Scientist: This site on a DinB family protein mixes aromatic and other greasy side chains with charged and polar groups, spread over helices and loops. How does a binder cover the oily parts while satisfying the polar groups it takes away from water?

The target sequence is: MDKPQKKAILEAFLGLYDFHTKLFHNVLVNVSDKDANNRLNTKANHMAWIAGSLLQQRYFLGETVGINLQQTSPQFFENFKGIQDNVTYPPLAEYIKDWDAISQVLKDAFANLSEEALNGPDPMKMPGGDYTFLDSIIFCVDRESYCIGQLGLLRRQLGYDAMKYD

The starting design, a minibinder of 78 residues, is: MLSELGRRLKRRLIEVAREEGDDEAERLVRKYIGDDDSDEDLVSFLMWLYLIIADESPVFRIVTDEVDEFVEEVKRRR

Colleague: We can compare a series of binder variants, each against the working design, meaning the best one so far. All structures and outcomes here are computed predictions, and none is measured.

Scientist: Does mutating the binder's methionine 47 to glutamine make it stronger, weaker or no different?

Colleague: Stronger, by prediction, so Gln47 enters the working design. Like methionine, it reaches from helix 3 to target Phe60, Phe80 and Met124. Nearby, binder Ser44 now meets target Met124, and binder Leu51 meets target Gln57. The helix may settle more snugly, though the contacts of Gln47 itself don't explain the gain.

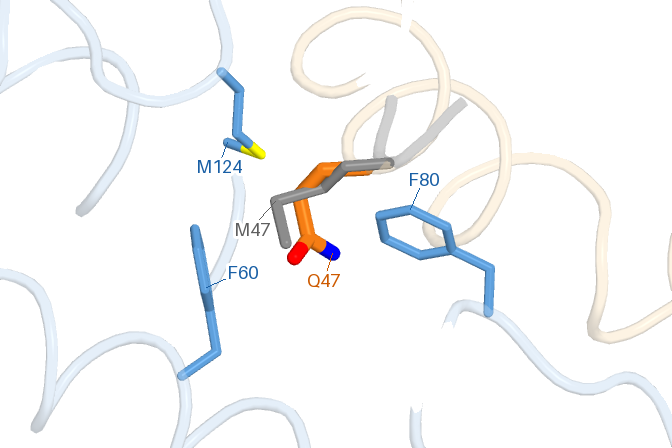
Methionine 47 to glutamine, with the old side chain gray, the new one orange, and target Phe60, Phe80 and Met124 blue. The close-ups each come from a single predicted structure, whose polar contacts are dashed; a bond that most other predictions lack is treated as absent in the text.

Scientist: Is a variant with isoleucine 52 to alanine and aspartate 68 to histidine preferred over the working design?

Colleague: Yes, it is predicted to bind better, and both mutations stay. Ala52, in helix 3, gives up most of isoleucine's contact with target Phe139. His68, in helix 4, keeps a hydrogen bond to target Asn79 but loses the salt bridge to Lys81. These losses don't account for the improvement, and neither mutation can be credited alone.

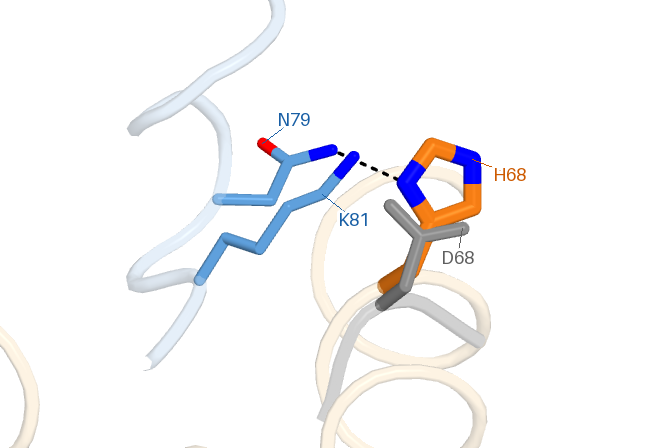
Aspartate 68 to histidine, beside target Asn79 and Lys81.

Scientist: What is the consequence of glutamate 72 to lysine?

Colleague: Reduced binding in the model, so Glu72 remains. This helix 4 glutamate lies near target Glu78, which makes a charge reversal look attractive. But it also hydrogen bonds to target Asn79, which lysine hardly reaches. That bond seems to matter more than relief from repulsion.

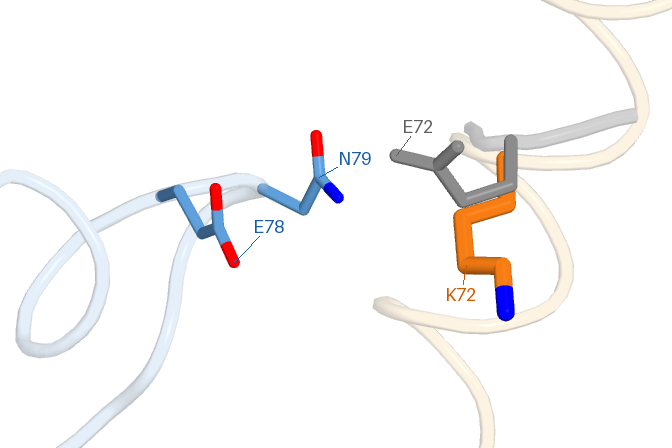
Glutamate 72 to lysine, near target Glu78 and Asn79.

Scientist: After glutamine 47 to leucine and phenylalanine 60 to tyrosine, does binding go down?

Colleague: Yes, predicted binding falls sharply, and neither is kept. Leu47 retains target Phe60 and Phe80 but loses Met124. In helix 4, the binder's own Phe60 rests against target Phe80, whereas tyrosine only grazes it. Binder Ser44 and Trp48 also lose target Met124, and binder Tyr50 loses its hydrogen bond to the backbone of target Lys81. Either mutation could cause this wider loosening.

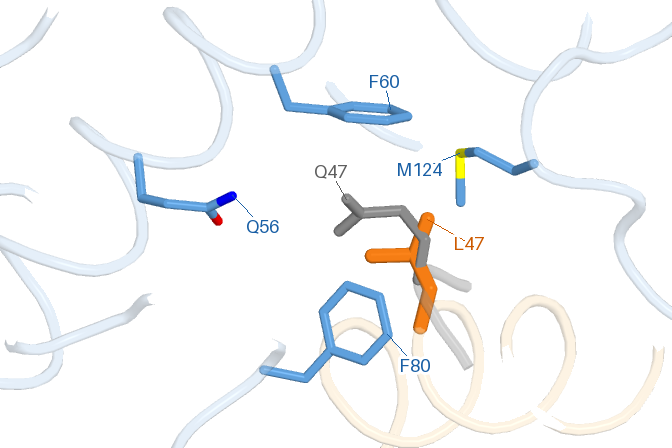
Glutamine 47 to leucine, among target Gln56, Phe60, Phe80 and Met124.

Scientist: With phenylalanine 60 to methionine and threonine 64 to valine, does the binder hold on more firmly?

Colleague: No, less firmly, the model says, so both are dropped. Val64, in helix 4, keeps contact with target Lys81 and adds Gln84, but Met60 only brushes target Phe80. Binder Ser44, Trp48 and Tyr50 suffer the same losses as in the previous step. Both variants replace binder Phe60, suggesting that its plain ring helps seat the surrounding interface.

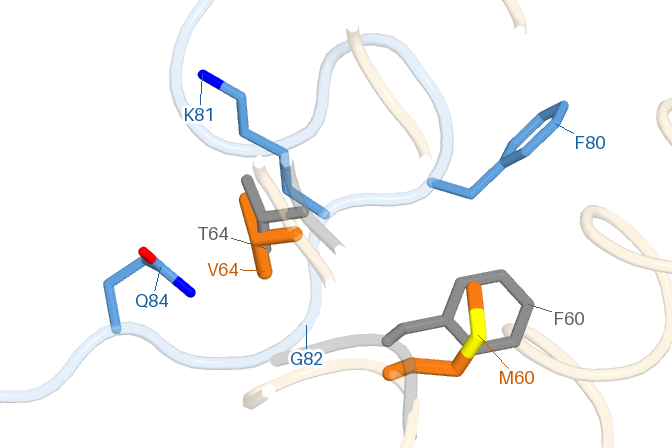
Phenylalanine 60 to methionine and threonine 64 to valine, with target Phe80, Lys81, Gly82 and Gln84.

Scientist: Where do aspartate 55 to asparagine and arginine 61 to glutamate belong as a pair: stronger, weaker or unchanged?

Colleague: Stronger, as computed, and both join the working design. In the binder's loop, Asn55 trades a salt bridge with target Arg143 for a hydrogen bond, keeps its bonds to Asn45 and Gln150, and gains contact with Tyr146. In helix 4, Glu61 still touches target Ile83 and adds a salt bridge to Arg39 and a backbone hydrogen bond to Gln84, despite nearby Asp85. A negative charge plausibly suits Arg39 better, but the mutations' shares can't be separated.

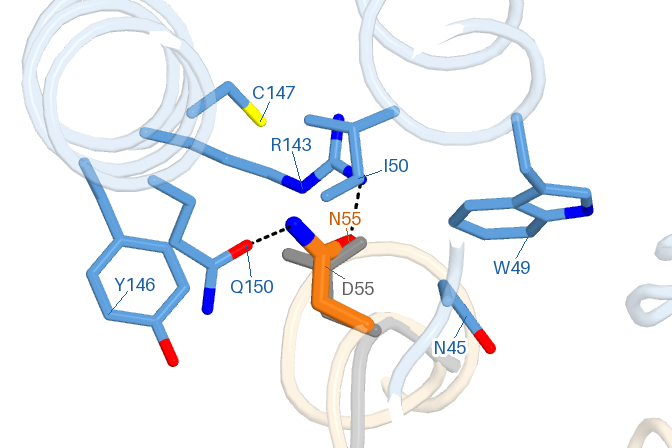
Aspartate 55 to asparagine, surrounded by target Asn45, Arg143, Tyr146 and Gln150.

Scientist: Is asparagine 55 to valine, with valine 71 to serine, preferable to what we have?

Colleague: No, the working design is predicted to bind better and stays. Val55 touches target Trp49 and Ile50, but its side chain cannot hydrogen bond to Arg143 or Gln150. Ser71, in helix 4, gains a hydrogen bond to target Asn79 while losing contact with Phe80. Either trade may be unfavorable.

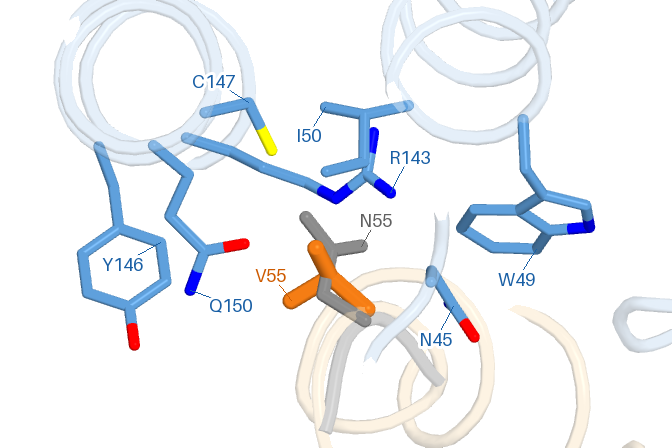
Asparagine 55 to valine, with target Trp49, Ile50, Arg143 and Gln150.

Scientist: How do you sum up asparagine 55 to phenylalanine alone?

Colleague: Reduced predicted binding, so Asn55 is retained. The ring lies against target Trp49, Ile50, Arg143, Tyr146, Cys147 and Gln150, but asparagine's hydrogen bonds to Arg143 and Gln150 disappear. Along with the valine variant, this suggests that those polar groups need a partner more than they need covering.

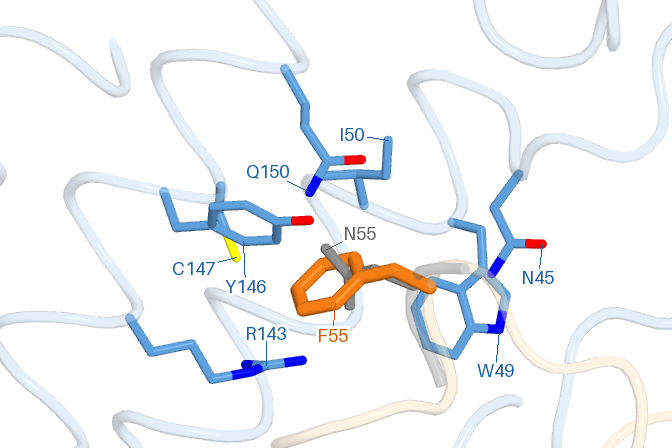
Asparagine 55 to phenylalanine, amid target Trp49, Arg143, Tyr146, Cys147 and Gln150.

Scientist: Does binding drop after tyrosine 50 to glutamate?

Colleague: Yes, it is expected to drop, and Tyr50 stays. From helix 3, tyrosine contacts target Trp49, Phe80 and Lys81 and hydrogen bonds to the Lys81 backbone. Glutamate keeps only the Phe80 contact. A smaller, charged group probably fills this aromatic neighborhood poorly.

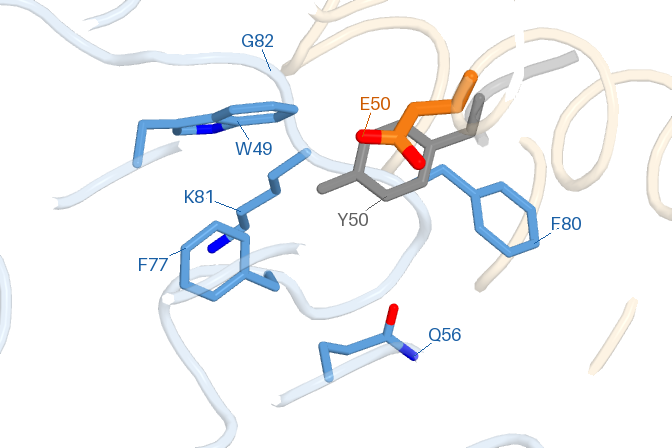
Tyrosine 50 to glutamate, next to target Trp49, Phe80 and Lys81.

Scientist: Does aspartate 41 to glycine give a firmer hold?

Colleague: No, the modelled hold is about as firm as before, and Asp41 is kept. Glycine removes a salt bridge from helix 3 to target Lys125. Meanwhile, binder Ser44 gains a hydrogen bond to the backbone of target Pro123, and binder Phe45 meets target Pro127. These may compensate, or the bridge may be worth little.

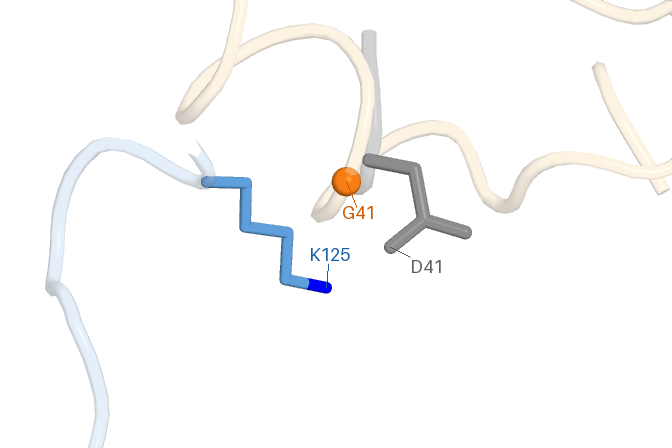
Aspartate 41 to glycine, beside target Lys125.

Scientist: Take tyrosine 50 to isoleucine with alanine 52 to tyrosine. Stronger, weaker or the same?

Colleague: Weaker in the prediction, so neither carries forward. Ile50 still touches target Trp49, Phe80 and Lys81 but lacks the hydrogen bond to the Lys81 backbone. Tyr52, for all its size, scarcely meets target Phe139, just like alanine. The loss of that bond echoes the glutamate variant, though position 52 could contribute here.

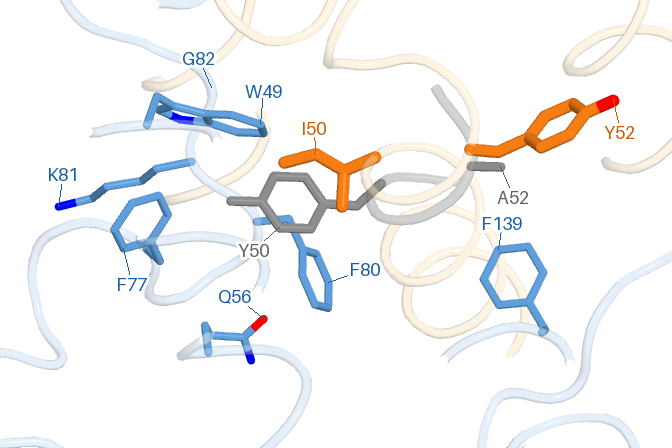
Tyrosine 50 to isoleucine and alanine 52 to tyrosine, with target Trp49, Phe80, Lys81 and Phe139.

Scientist: Is leucine 46 to aspartate plus leucine 51 to tyrosine favored over the working design?

Colleague: No, the working design has far better predicted binding and stands. Both positions lie in helix 3. Asp46 all but loses leucine's contact with target Phe80. Tyr51 gains hydrogen bonds to target Gln56 and the backbones of Ser53 and Gln57, but leaves Phe139. The new bonds apparently cannot repay the lost hydrophobic contact.

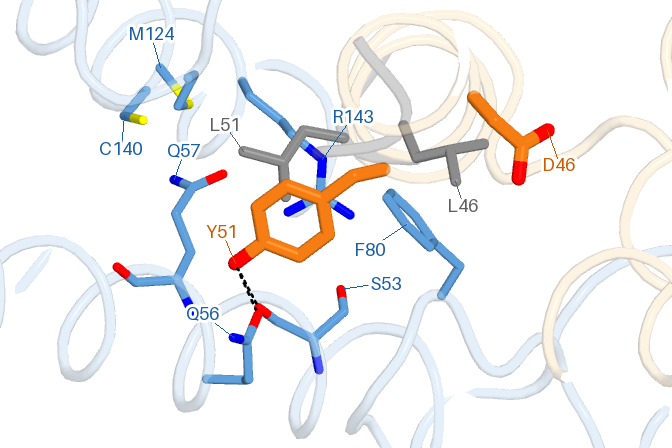
Leucine 46 to aspartate and leucine 51 to tyrosine, near target Ser53, Gln56, Gln57 and Phe80.

Scientist: What follows from glutamate 56 to histidine together with glutamate 61 to leucine?

Colleague: Greatly reduced binding, as modelled, so both glutamates remain. In the loop, His56 loses the hydrogen bond to target Tyr146. Leu61 loses the salt bridge to target Arg39 and the backbone bond to Gln84, and only skims Ile83. These polar links look important, although their separate costs are unknown.

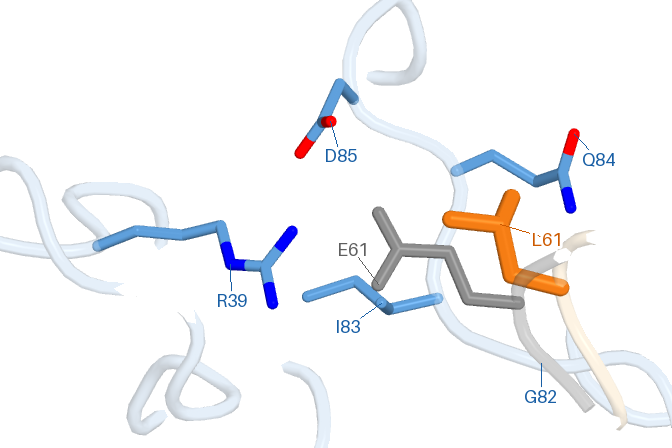
Glutamate 61 to leucine, with target Arg39, Ile83, Gln84 and Asp85.

Scientist: After leucine 51 to phenylalanine and alanine 54 to glutamine, is binding lower?

Colleague: Yes, computed binding is lower, and both are set aside. Phe51 keeps leucine's partners and adds target Gln56, Phe60 and Met124. In the loop, Gln54 meets target Arg143 but loses alanine's contact with Trp49 and backbone bond to Asn45. Binder Asn55 also loses its bond to target Arg143. Extra bulk at either position may displace the loop.

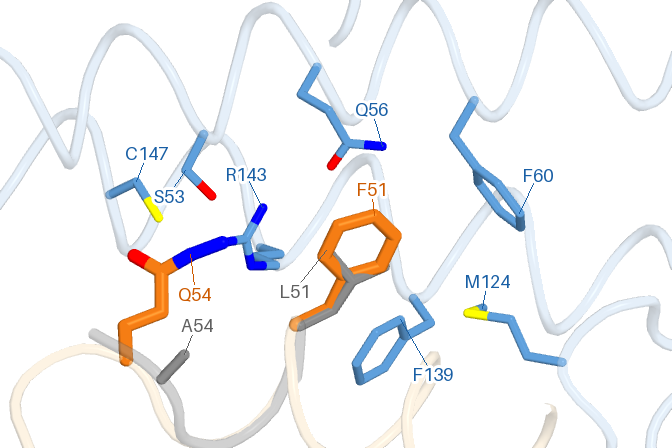
Leucine 51 to phenylalanine and alanine 54 to glutamine, among target Gln56, Phe60, Met124, Phe139 and Arg143.

Scientist: With leucine 51 to methionine, is the grip any firmer?

Colleague: No, the predicted grip is about the same, so Leu51 stays. Methionine preserves the contacts with target Gln57, Phe139 and Arg143 and adds target Phe60, while binder Trp48 loses target Met124. A flexible hydrophobic side chain of similar size seems acceptable here.

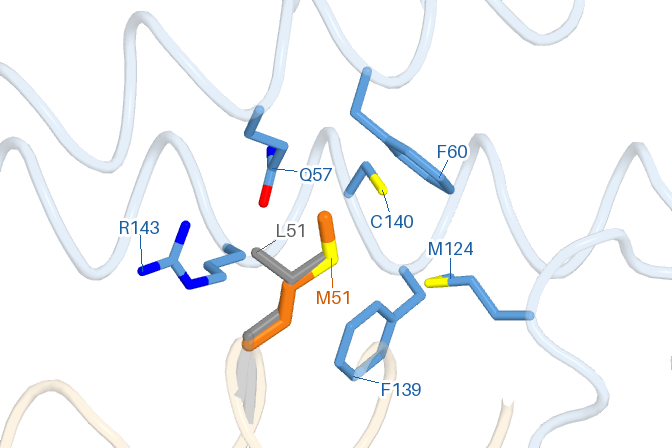
Leucine 51 to methionine, beside target Gln57, Phe60, Phe139 and Arg143.

Scientist: Which design comes out best overall?

Colleague: The one carrying Gln47, Ala52, Asn55, Glu61 and His68. It is predicted to bind far better than the start, and its interface is modelled with confidence.

Its sequence is: MLSELGRRLKRRLIEVAREEGDDEAERLVRKYIGDDDSDEDLVSFLQWLYLAIANESPVFEIVTDEVHEFVEEVKRRR

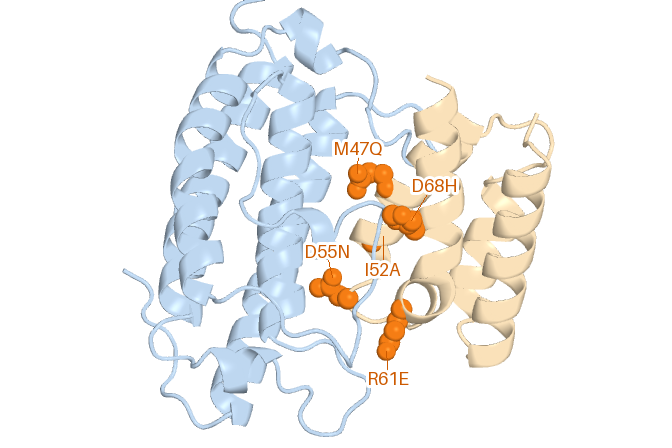
The whole final complex, with the target pale blue, the binder pale orange, and side chains that differ from the start as orange spheres.

Scientist: So what does this target want from a binder?

Colleague: The predictions favor hydrophobic cover for target Phe80, supplied by binder Val43, Leu46, Phe60, Val67 and Val71. Binder Tyr50 adds both a ring and a hydrogen bond, while Gln47 and Trp48 reach target Met124. At binder position 51, leucine or methionine suits target Phe139.

Around that core, they favor matched polar partners: binder Asn55 for target Arg143 and Gln150, Glu56 for target Tyr146, Glu61 for target Arg39, and Glu72 for target Asn79.

They disfavor greasy side chains at binder position 55, glutamate at 50 and lysine at 72. Paired mutations also caution against replacing binder Phe60, charging position 46, adding bulk at 51 and 54, or removing the glutamates at 56 and 61. Above all, the predictions favor keeping the hydrophobic core and its surrounding hydrogen bonds together over simply touching more of the target.